Reshaping a minibinder against a WSC domain protein from Apiospora

The starting design was a 74-residue minibinder that laid its third strand and second helix against a WSC domain-containing protein from Apiospora, possibly a single domain of it. All structures here were modelled, and every effect on binding is a computed judgement of the interface rather than a measurement.

Target sequence: MFKSQALIALAAIGSATLAFAAERSIGCFPSPDVQGFVDQGPNVFQSVGLCHSECETAGFPAFALNGTSCGCAQLDNVPGAEHEVDAAHCDTPCPGFASEKCGGKGGFVSVYTI

Starting binder sequence: GKKRVIVDAVREDGKYELHFDIEKDGERRPFLGLPFDSEEELEEFKRSVRDAEFRAFFAKYVGSDNFEIEIREQ

The predicted pose of the binder on its target:
Amino acid sequence: MFKSQALIALAAIGSATLAFAAERSIGCFPSPDVQGFVDQGPNVFQSVGLCHSECETAGFPAFALNGTSCGCAQLDNVPGAEHEVDAAHCDTPCPGFASEKCGGKGGFVSVYTI
Amino acid sequence: GKKRVIVDAVREDGKYELHFDIEKDGERRPFLGLPFDSEEELEEFKRSVRDAEFRAFFAKYVGSDNFEIEIREQ
Repeated sequence: MFKSQALIALAAIGSATLAFAAERSIGCFPSPDVQGFVDQGPNVFQSVGLCHSECETAGFPAFALNGTSCGCAQLDNVPGAEHEVDAAHCDTPCPGFASEKCGGKGGFVSVYTI
Repeated sequence: GKKRVIVDAVREDGKYELHFDIEKDGERRPFLGLPFDSEEELEEFKRSVRDAEFRAFFAKYVGSDNFEIEIREQ
């Protein structure tokens, strides 16, 4: 009796670990290779999650970050993998979430899809 | 569906951060991770997250005024 209910509870706990949905990192790109993104204006607390929400609301499936800046785009505007540079170039911590990267100094942009 | 902003304090490696997640339609994702210089500053800010100005700020990104703020206590 109790063991069957415990198995149901364990399955529910296991299901909770799969409820997390987040944006997907595409990579770090030089800013000239990131074209066709619609600027959302600066945010002093910029984060991956903030930019995600803004671009989702605006109806875009992709976004890009540099410092306090957030830009939104269609998938056709996401840079091709041949333009990707080492992630170390996107080393600017997001002001609203320091463990996240919001592009890099010297003209580097962090790109994501929703 | 039920919408929430989940507020959780992270106190690791000399860091004091408030992490905010948005949860809606069964999906939960990170939103903000605000840093503080001390436990005292974190706790002071945490007491304010239900204030009207913060509710208005959260509503913008939740996409609704109809949501709950859940503060997770350690």

The binder's strand made backbone hydrogen bonds from F31 to target S47 and from G33 to target G96, while F31, L32 and L34 covered a nonpolar patch formed by target F45, G49, L50 and G96. Binder R29 and Y61 reached the target helix around S53. At the margins, binder R28 and P30 lay against target F20, and binder H19 against target F97. Each trial changed the binder and was compared with the parent, the best design up to that point.

Trial 1 combined G33S+F57I, and predicted affinity decreased sharply. The variant could not be placed on the target with confidence. In the parent, G33 had bonded to the backbone of target G96, and F57, in the second helix, had only grazed target L50. With both changed together, neither could be assigned the loss.

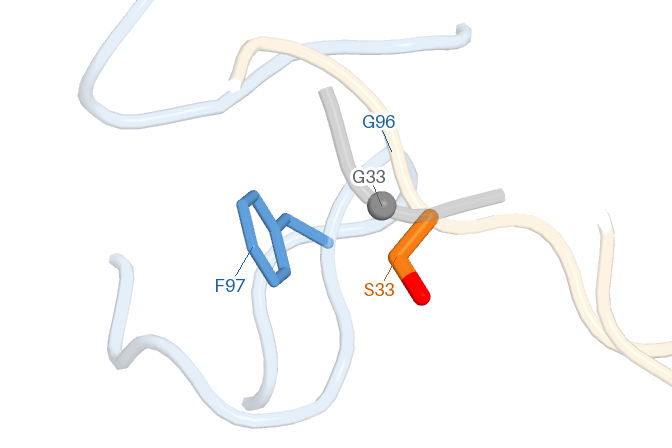
G33S near target G96 and F97, with the old side chain in gray, the new one in orange and target residues in blue, as in all the close-ups. Throughout, dashed lines are the polar contacts of just the one model drawn; the text counts only contacts that most of the models share.

In trial 2, F57Y decreased predicted affinity. The tyrosine brushed target N43 and F45 as well as L50 but settled against none of them. Its hydroxyl may have been costly to hold near a largely nonpolar patch without a hydrogen-bond partner.

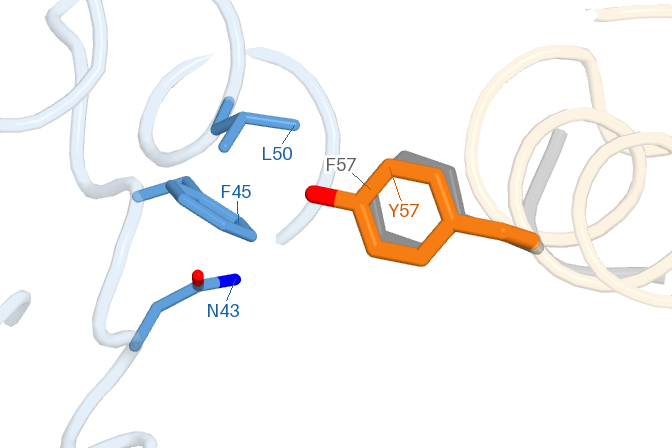
F57Y with target N43, F45 and L50.

R29T, in trial 3, caused a large decrease in predicted affinity. The arginine had stretched from the third strand to lie against target H52 and hydrogen-bond to S53 and the backbone of G49. With threonine, no reliable binding mode emerged, probably because so short a side chain could not span that distance.

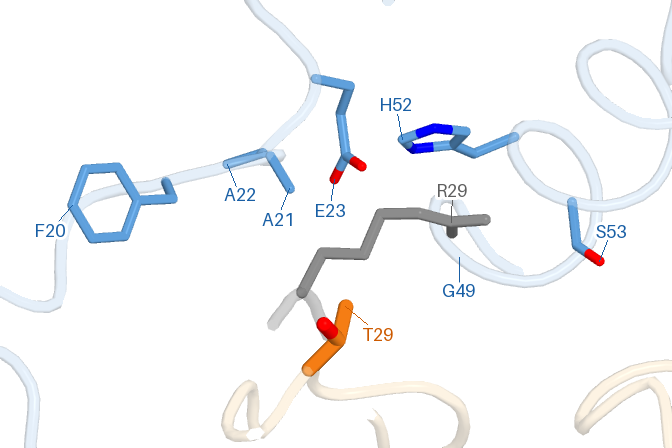
R29T with target G49, H52, S53 and the loop from F20 to E23.

Trial 4 introduced G33W, and predicted affinity fell steeply. Where glycine had paired with the backbone of target G96, tryptophan left the whole placement uncertain. A broad, rigid ring may have been hard to accommodate where the chains ran so close.

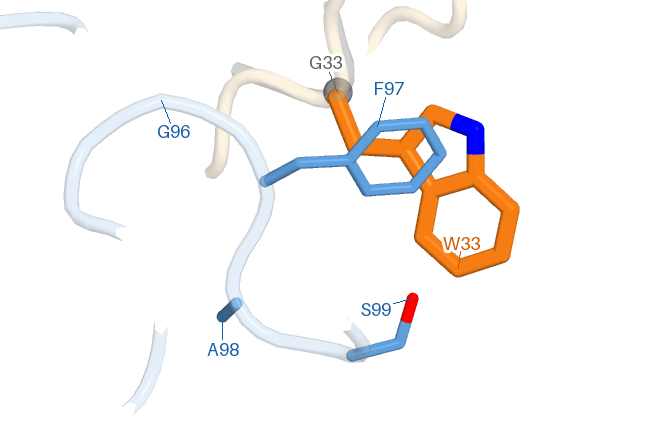
G33W laid onto the parent's pose, beside target G96, F97, A98 and S99.

With R29Q in trial 5, predicted affinity decreased. Glutamine made only glancing contact with target H52 and kept none of the arginine's hydrogen bonds. Polarity alone was apparently insufficient here, which suggested a need for arginine's reach, its charged tip or both.

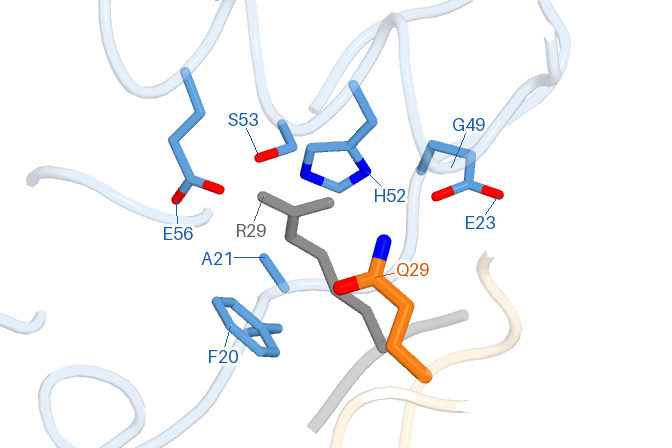
R29Q with target residues including G49, H52, S53 and E56.

Trial 6, F31W, left predicted affinity essentially unchanged, and the parent stayed. Like phenylalanine, tryptophan bonded through its backbone to target S47 and rested on G49 and L50. The larger ring was tolerated but found no new partner.

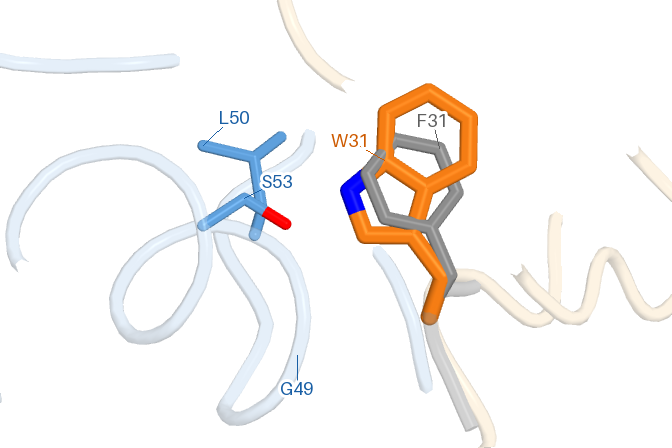
F31W with target G49, L50 and S53.

Trial 7 tested G33S alone, and predicted affinity decreased. Serine kept the backbone bond to target G96 and touched F97, but the binder shifted. Its H19 left target F97, its R29 traded a bond to target G49 for one to H52, and its F57 met target F45. The shift may have been the cost. The decrease was milder than in trial 1, suggesting that F57I had contributed there.

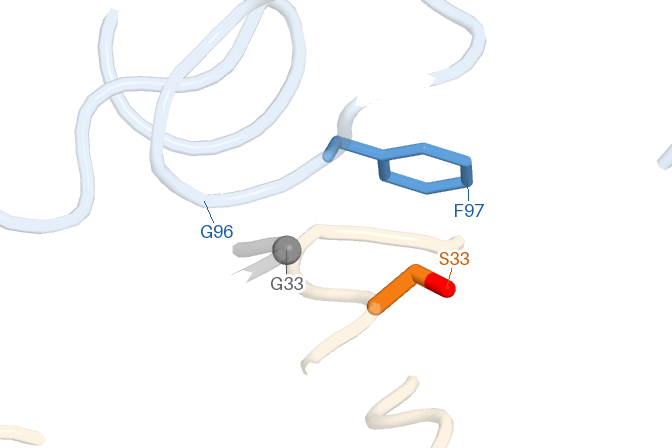
G33S with target G96 and F97.

A52S, in trial 8, made no appreciable difference to predicted affinity. This position in the binder's second helix had no lasting contact with the target as either alanine or serine, so the added hydroxyl had nothing to offer the interface.

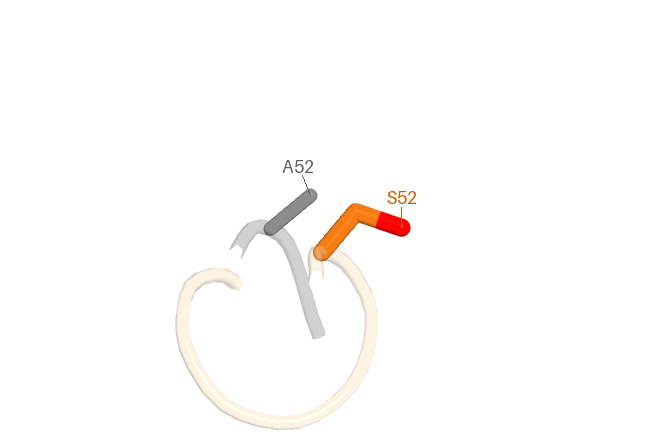
A52S, with no target residue near enough to draw.

In trial 9, Y61A increased predicted affinity and became the parent. The tyrosine, in the second helix, had hydrogen-bonded to target N43 and lain across L50, S53 and E54, whereas alanine made just a backbone bond to S53. Binder F57 now settled onto target F45 and L50, although binder F31 lost touch with L50. The bulky tyrosine may have kept the helix from seating well, despite its own contacts.

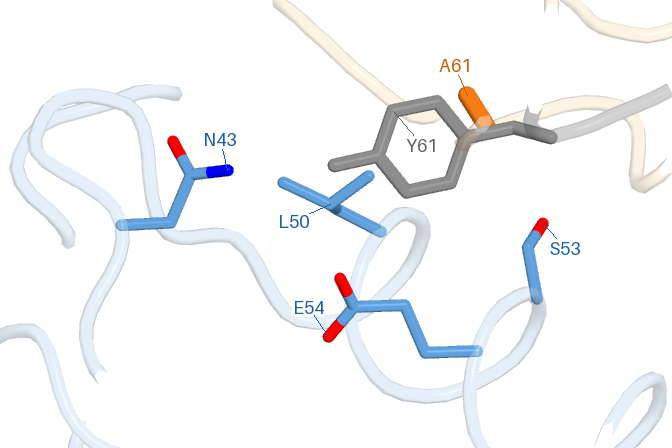
Y61A with target N43, L50, S53 and E54.

Trial 10 made G33R, and predicted affinity held level, so the change was not kept. Arginine preserved the backbone bond to target G96 and lay against F97, which binder H19 vacated. Binder L34 gained contact with target G96, and binder R29 switched a hydrogen bond from target G49 to H52. These exchanges seemed to cancel.

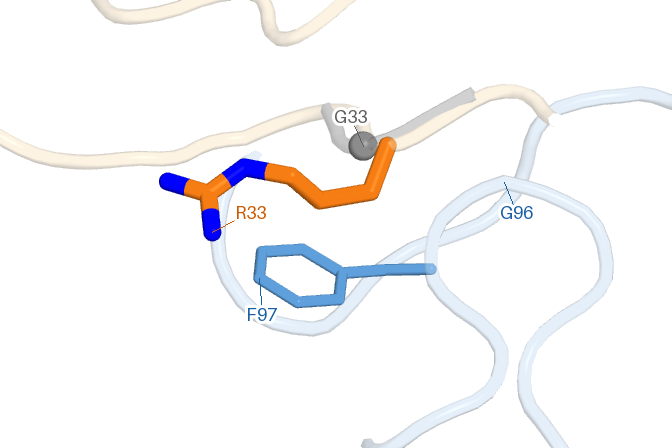
G33R with target G96 and F97.

Predicted affinity decreased with L34R in trial 11. Leucine, on the third strand, had packed against target F45, but arginine scarcely reached that ring. A flexible, charged side chain was probably a poor substitute for a compact hydrophobic one here.

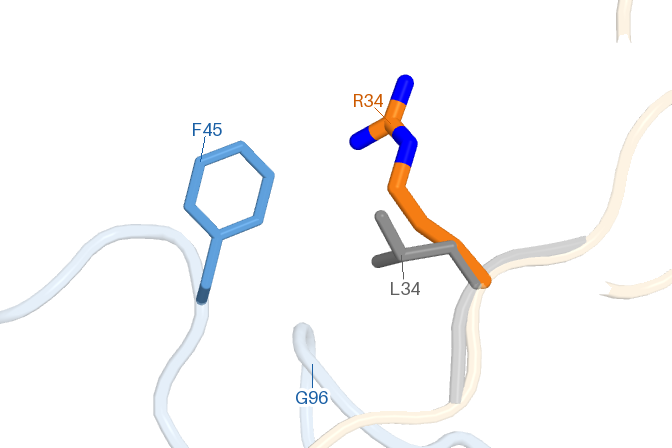
L34R with target F45 and G96.

Trial 12 paired E27Y+F31L, which increased predicted affinity and gave the next parent. Tyrosine lay against target F20, as glutamate had. Leucine kept the backbone bond to target S47 and the contact with G49, and it regained L50, which binder L32 also picked up. Either an aromatic partner for F20 or a snugger fit around L50 could have helped, and neither change was tested alone.

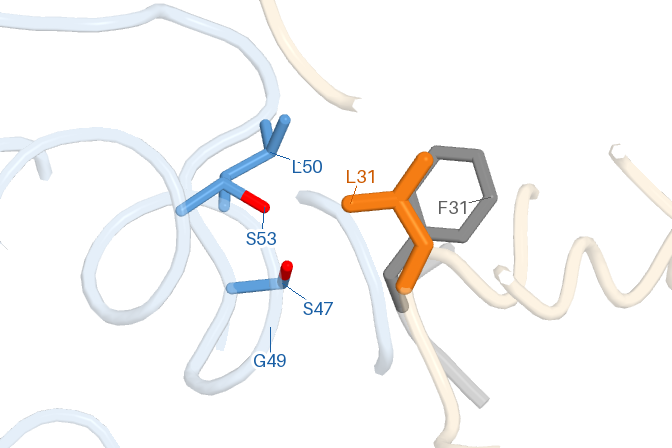
F31L with target S47, G49, L50 and S53.

In trial 13, R29A+L34M brought a steep decrease in predicted affinity. No dependable arrangement of the complex was found. The parent's R29 had touched target A22 and H52 and bonded to G49 and S53, while its L34 had rested on target G96. The earlier trials made loss of the arginine the likelier cause, though the methionine could not be cleared.

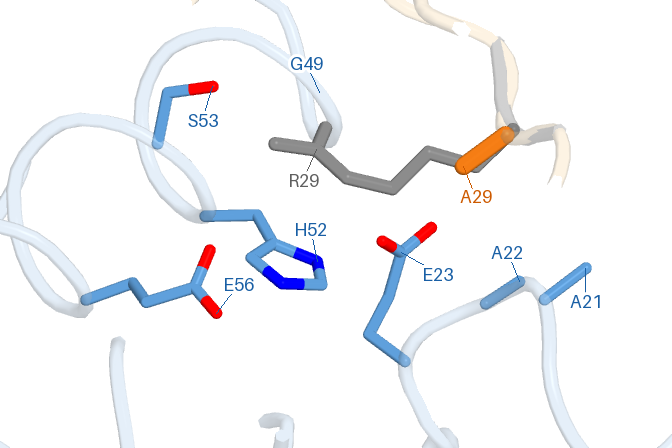
R29A laid onto the parent's pose, with target residues including A22, G49, H52 and S53.

L32I, in trial 14, left predicted affinity about where it was, and leucine stayed. Isoleucine retained the contacts with target L50 and G96 but gave up F45. The patch appeared to accept a differently branched hydrophobic residue in the middle of the strand.

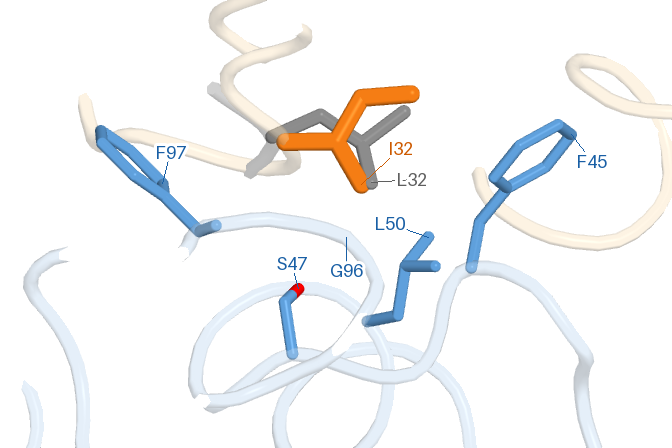
L32I with target F45, S47, L50, G96 and F97.

Trial 15, A61I, was neutral for predicted affinity and was not adopted. Isoleucine leaned on target L50 but lost alanine's backbone bond to S53. The position evidently had room for more than a methyl group, though filling it brought no net benefit.

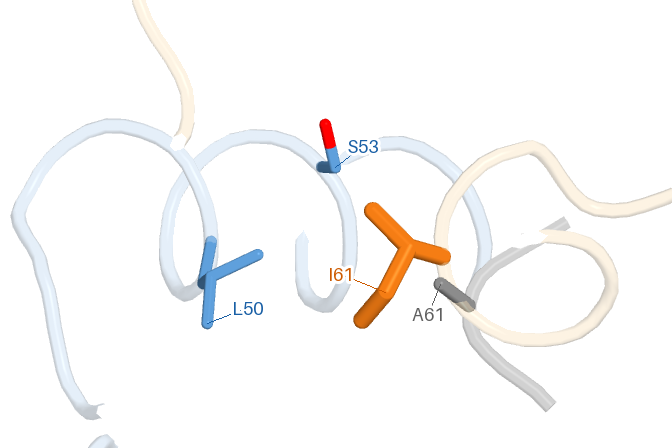
A61I with target L50 and S53.

Trial 16 returned to G33R, and this time predicted affinity increased, so it was carried forward. Arginine again kept the backbone bond to target G96 and took over F97 from binder H19. Binder F45 met target F45, binder F57 met target N43, and binder K60 bonded to the backbone of target Q40, while binder A61 lost its bond to target S53. The parent had acquired E27Y+F31L since trial 10, so the arginine's value seemed to depend on that background.

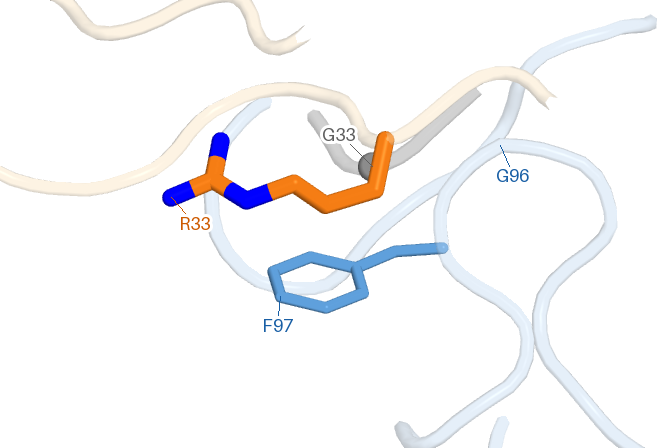
G33R in the binder carrying E27Y+F31L, with target G96 and F97.

With H19E in trial 17, predicted affinity decreased. Neither residue at this second-strand position made persistent contact with the target. Binder K24 gained a salt bridge to target E56 and binder A61 recovered its bond to target S53, while binder K60 lost its bond to target Q40. These contacts did not clearly explain the decrease.

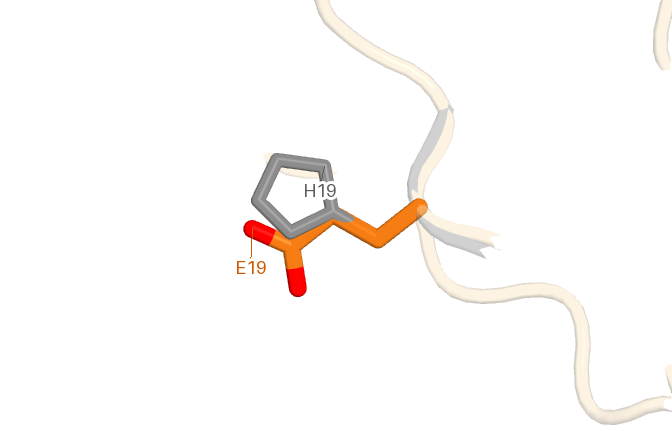
H19E with the parent laid onto the new pose and no target residue near enough to draw.

Y27F, in trial 18, had little effect on predicted affinity, and tyrosine was retained. Phenylalanine packed against target F20, whereas the tyrosine had no steady contact in this parent. That peripheral ring contact appeared to be worth little.

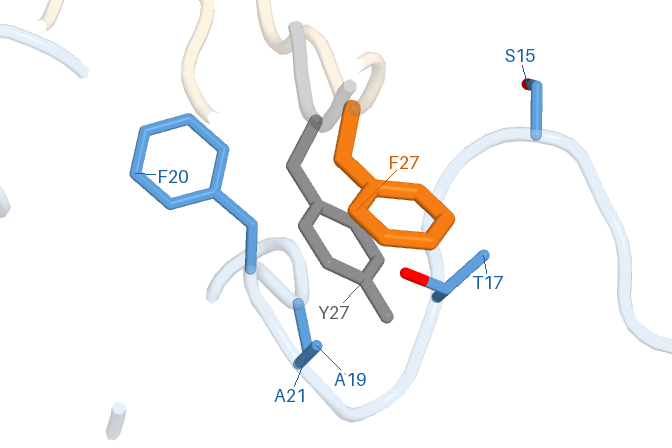
Y27F with target S15, T17, A19, F20 and A21.

Trial 19 made L32V, which increased predicted affinity and was kept. Valine held the leucine's contacts with target F45 and G96 and added L50. Binder K3 and R29 gained hydrogen bonds to target T57 and H52, respectively, and binder F54 reached target F45. Binder L34 lost target G96, and binder F57 lost target L50. Since isoleucine had been neutral in an earlier parent, valine's smaller size may have mattered more than its branching, perhaps by letting the surfaces close in.

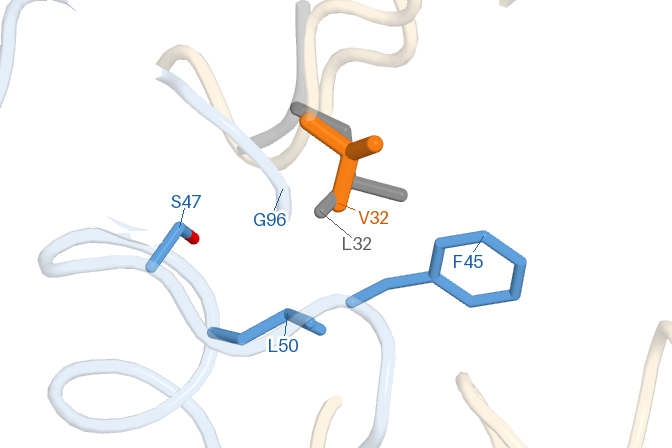
L32V with target F45, S47, L50 and G96.

That variant was the best overall, carrying E27Y+F31L+L32V+G33R+Y61A. Its predicted affinity was far higher than the starting design's, and its interface was modelled with confidence.

Final binder sequence: GKKRVIVDAVREDGKYELHFDIEKDGYRRPLVRLPFDSEEELEEFKRSVRDAEFRAFFAKAVGSDNFEIEIREQ

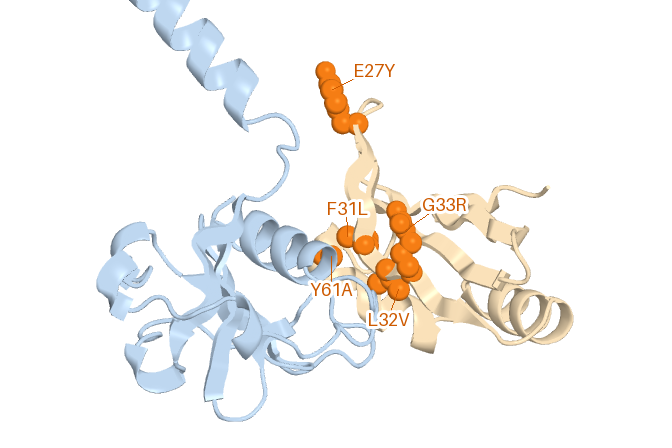
The final complex, with the target in pale blue, the binder in pale orange and side chains that differ from the start as orange spheres.

For this target, the predictions favored a strand that bonded through its backbone to target S47 and G96 and covered the patch around target F45 and L50 with modest hydrophobic side chains: leucine at binder position 31, valine at 32 and leucine at 34. Binder F54, F57 and F58 completed that cover. Position 29 called for arginine, which in the final model hydrogen-bonded to target H52 and S53 and formed a salt bridge with E56. Arginine at binder position 33, lying against target F97, helped in the later background, and alanine was enough at 61.

The predictions disfavored every replacement tried for binder R29, serine or tryptophan at 33, arginine at 34, glutamate at 19, and tyrosine at 57 or 61. Extra bulk at 31 and a phenylalanine at 27 against target F20 offered no clear gain. What this surface seemed to reward was a close nonpolar fit along the backbone-bonded strand, with a long, positively charged side chain reaching the target helix beside it.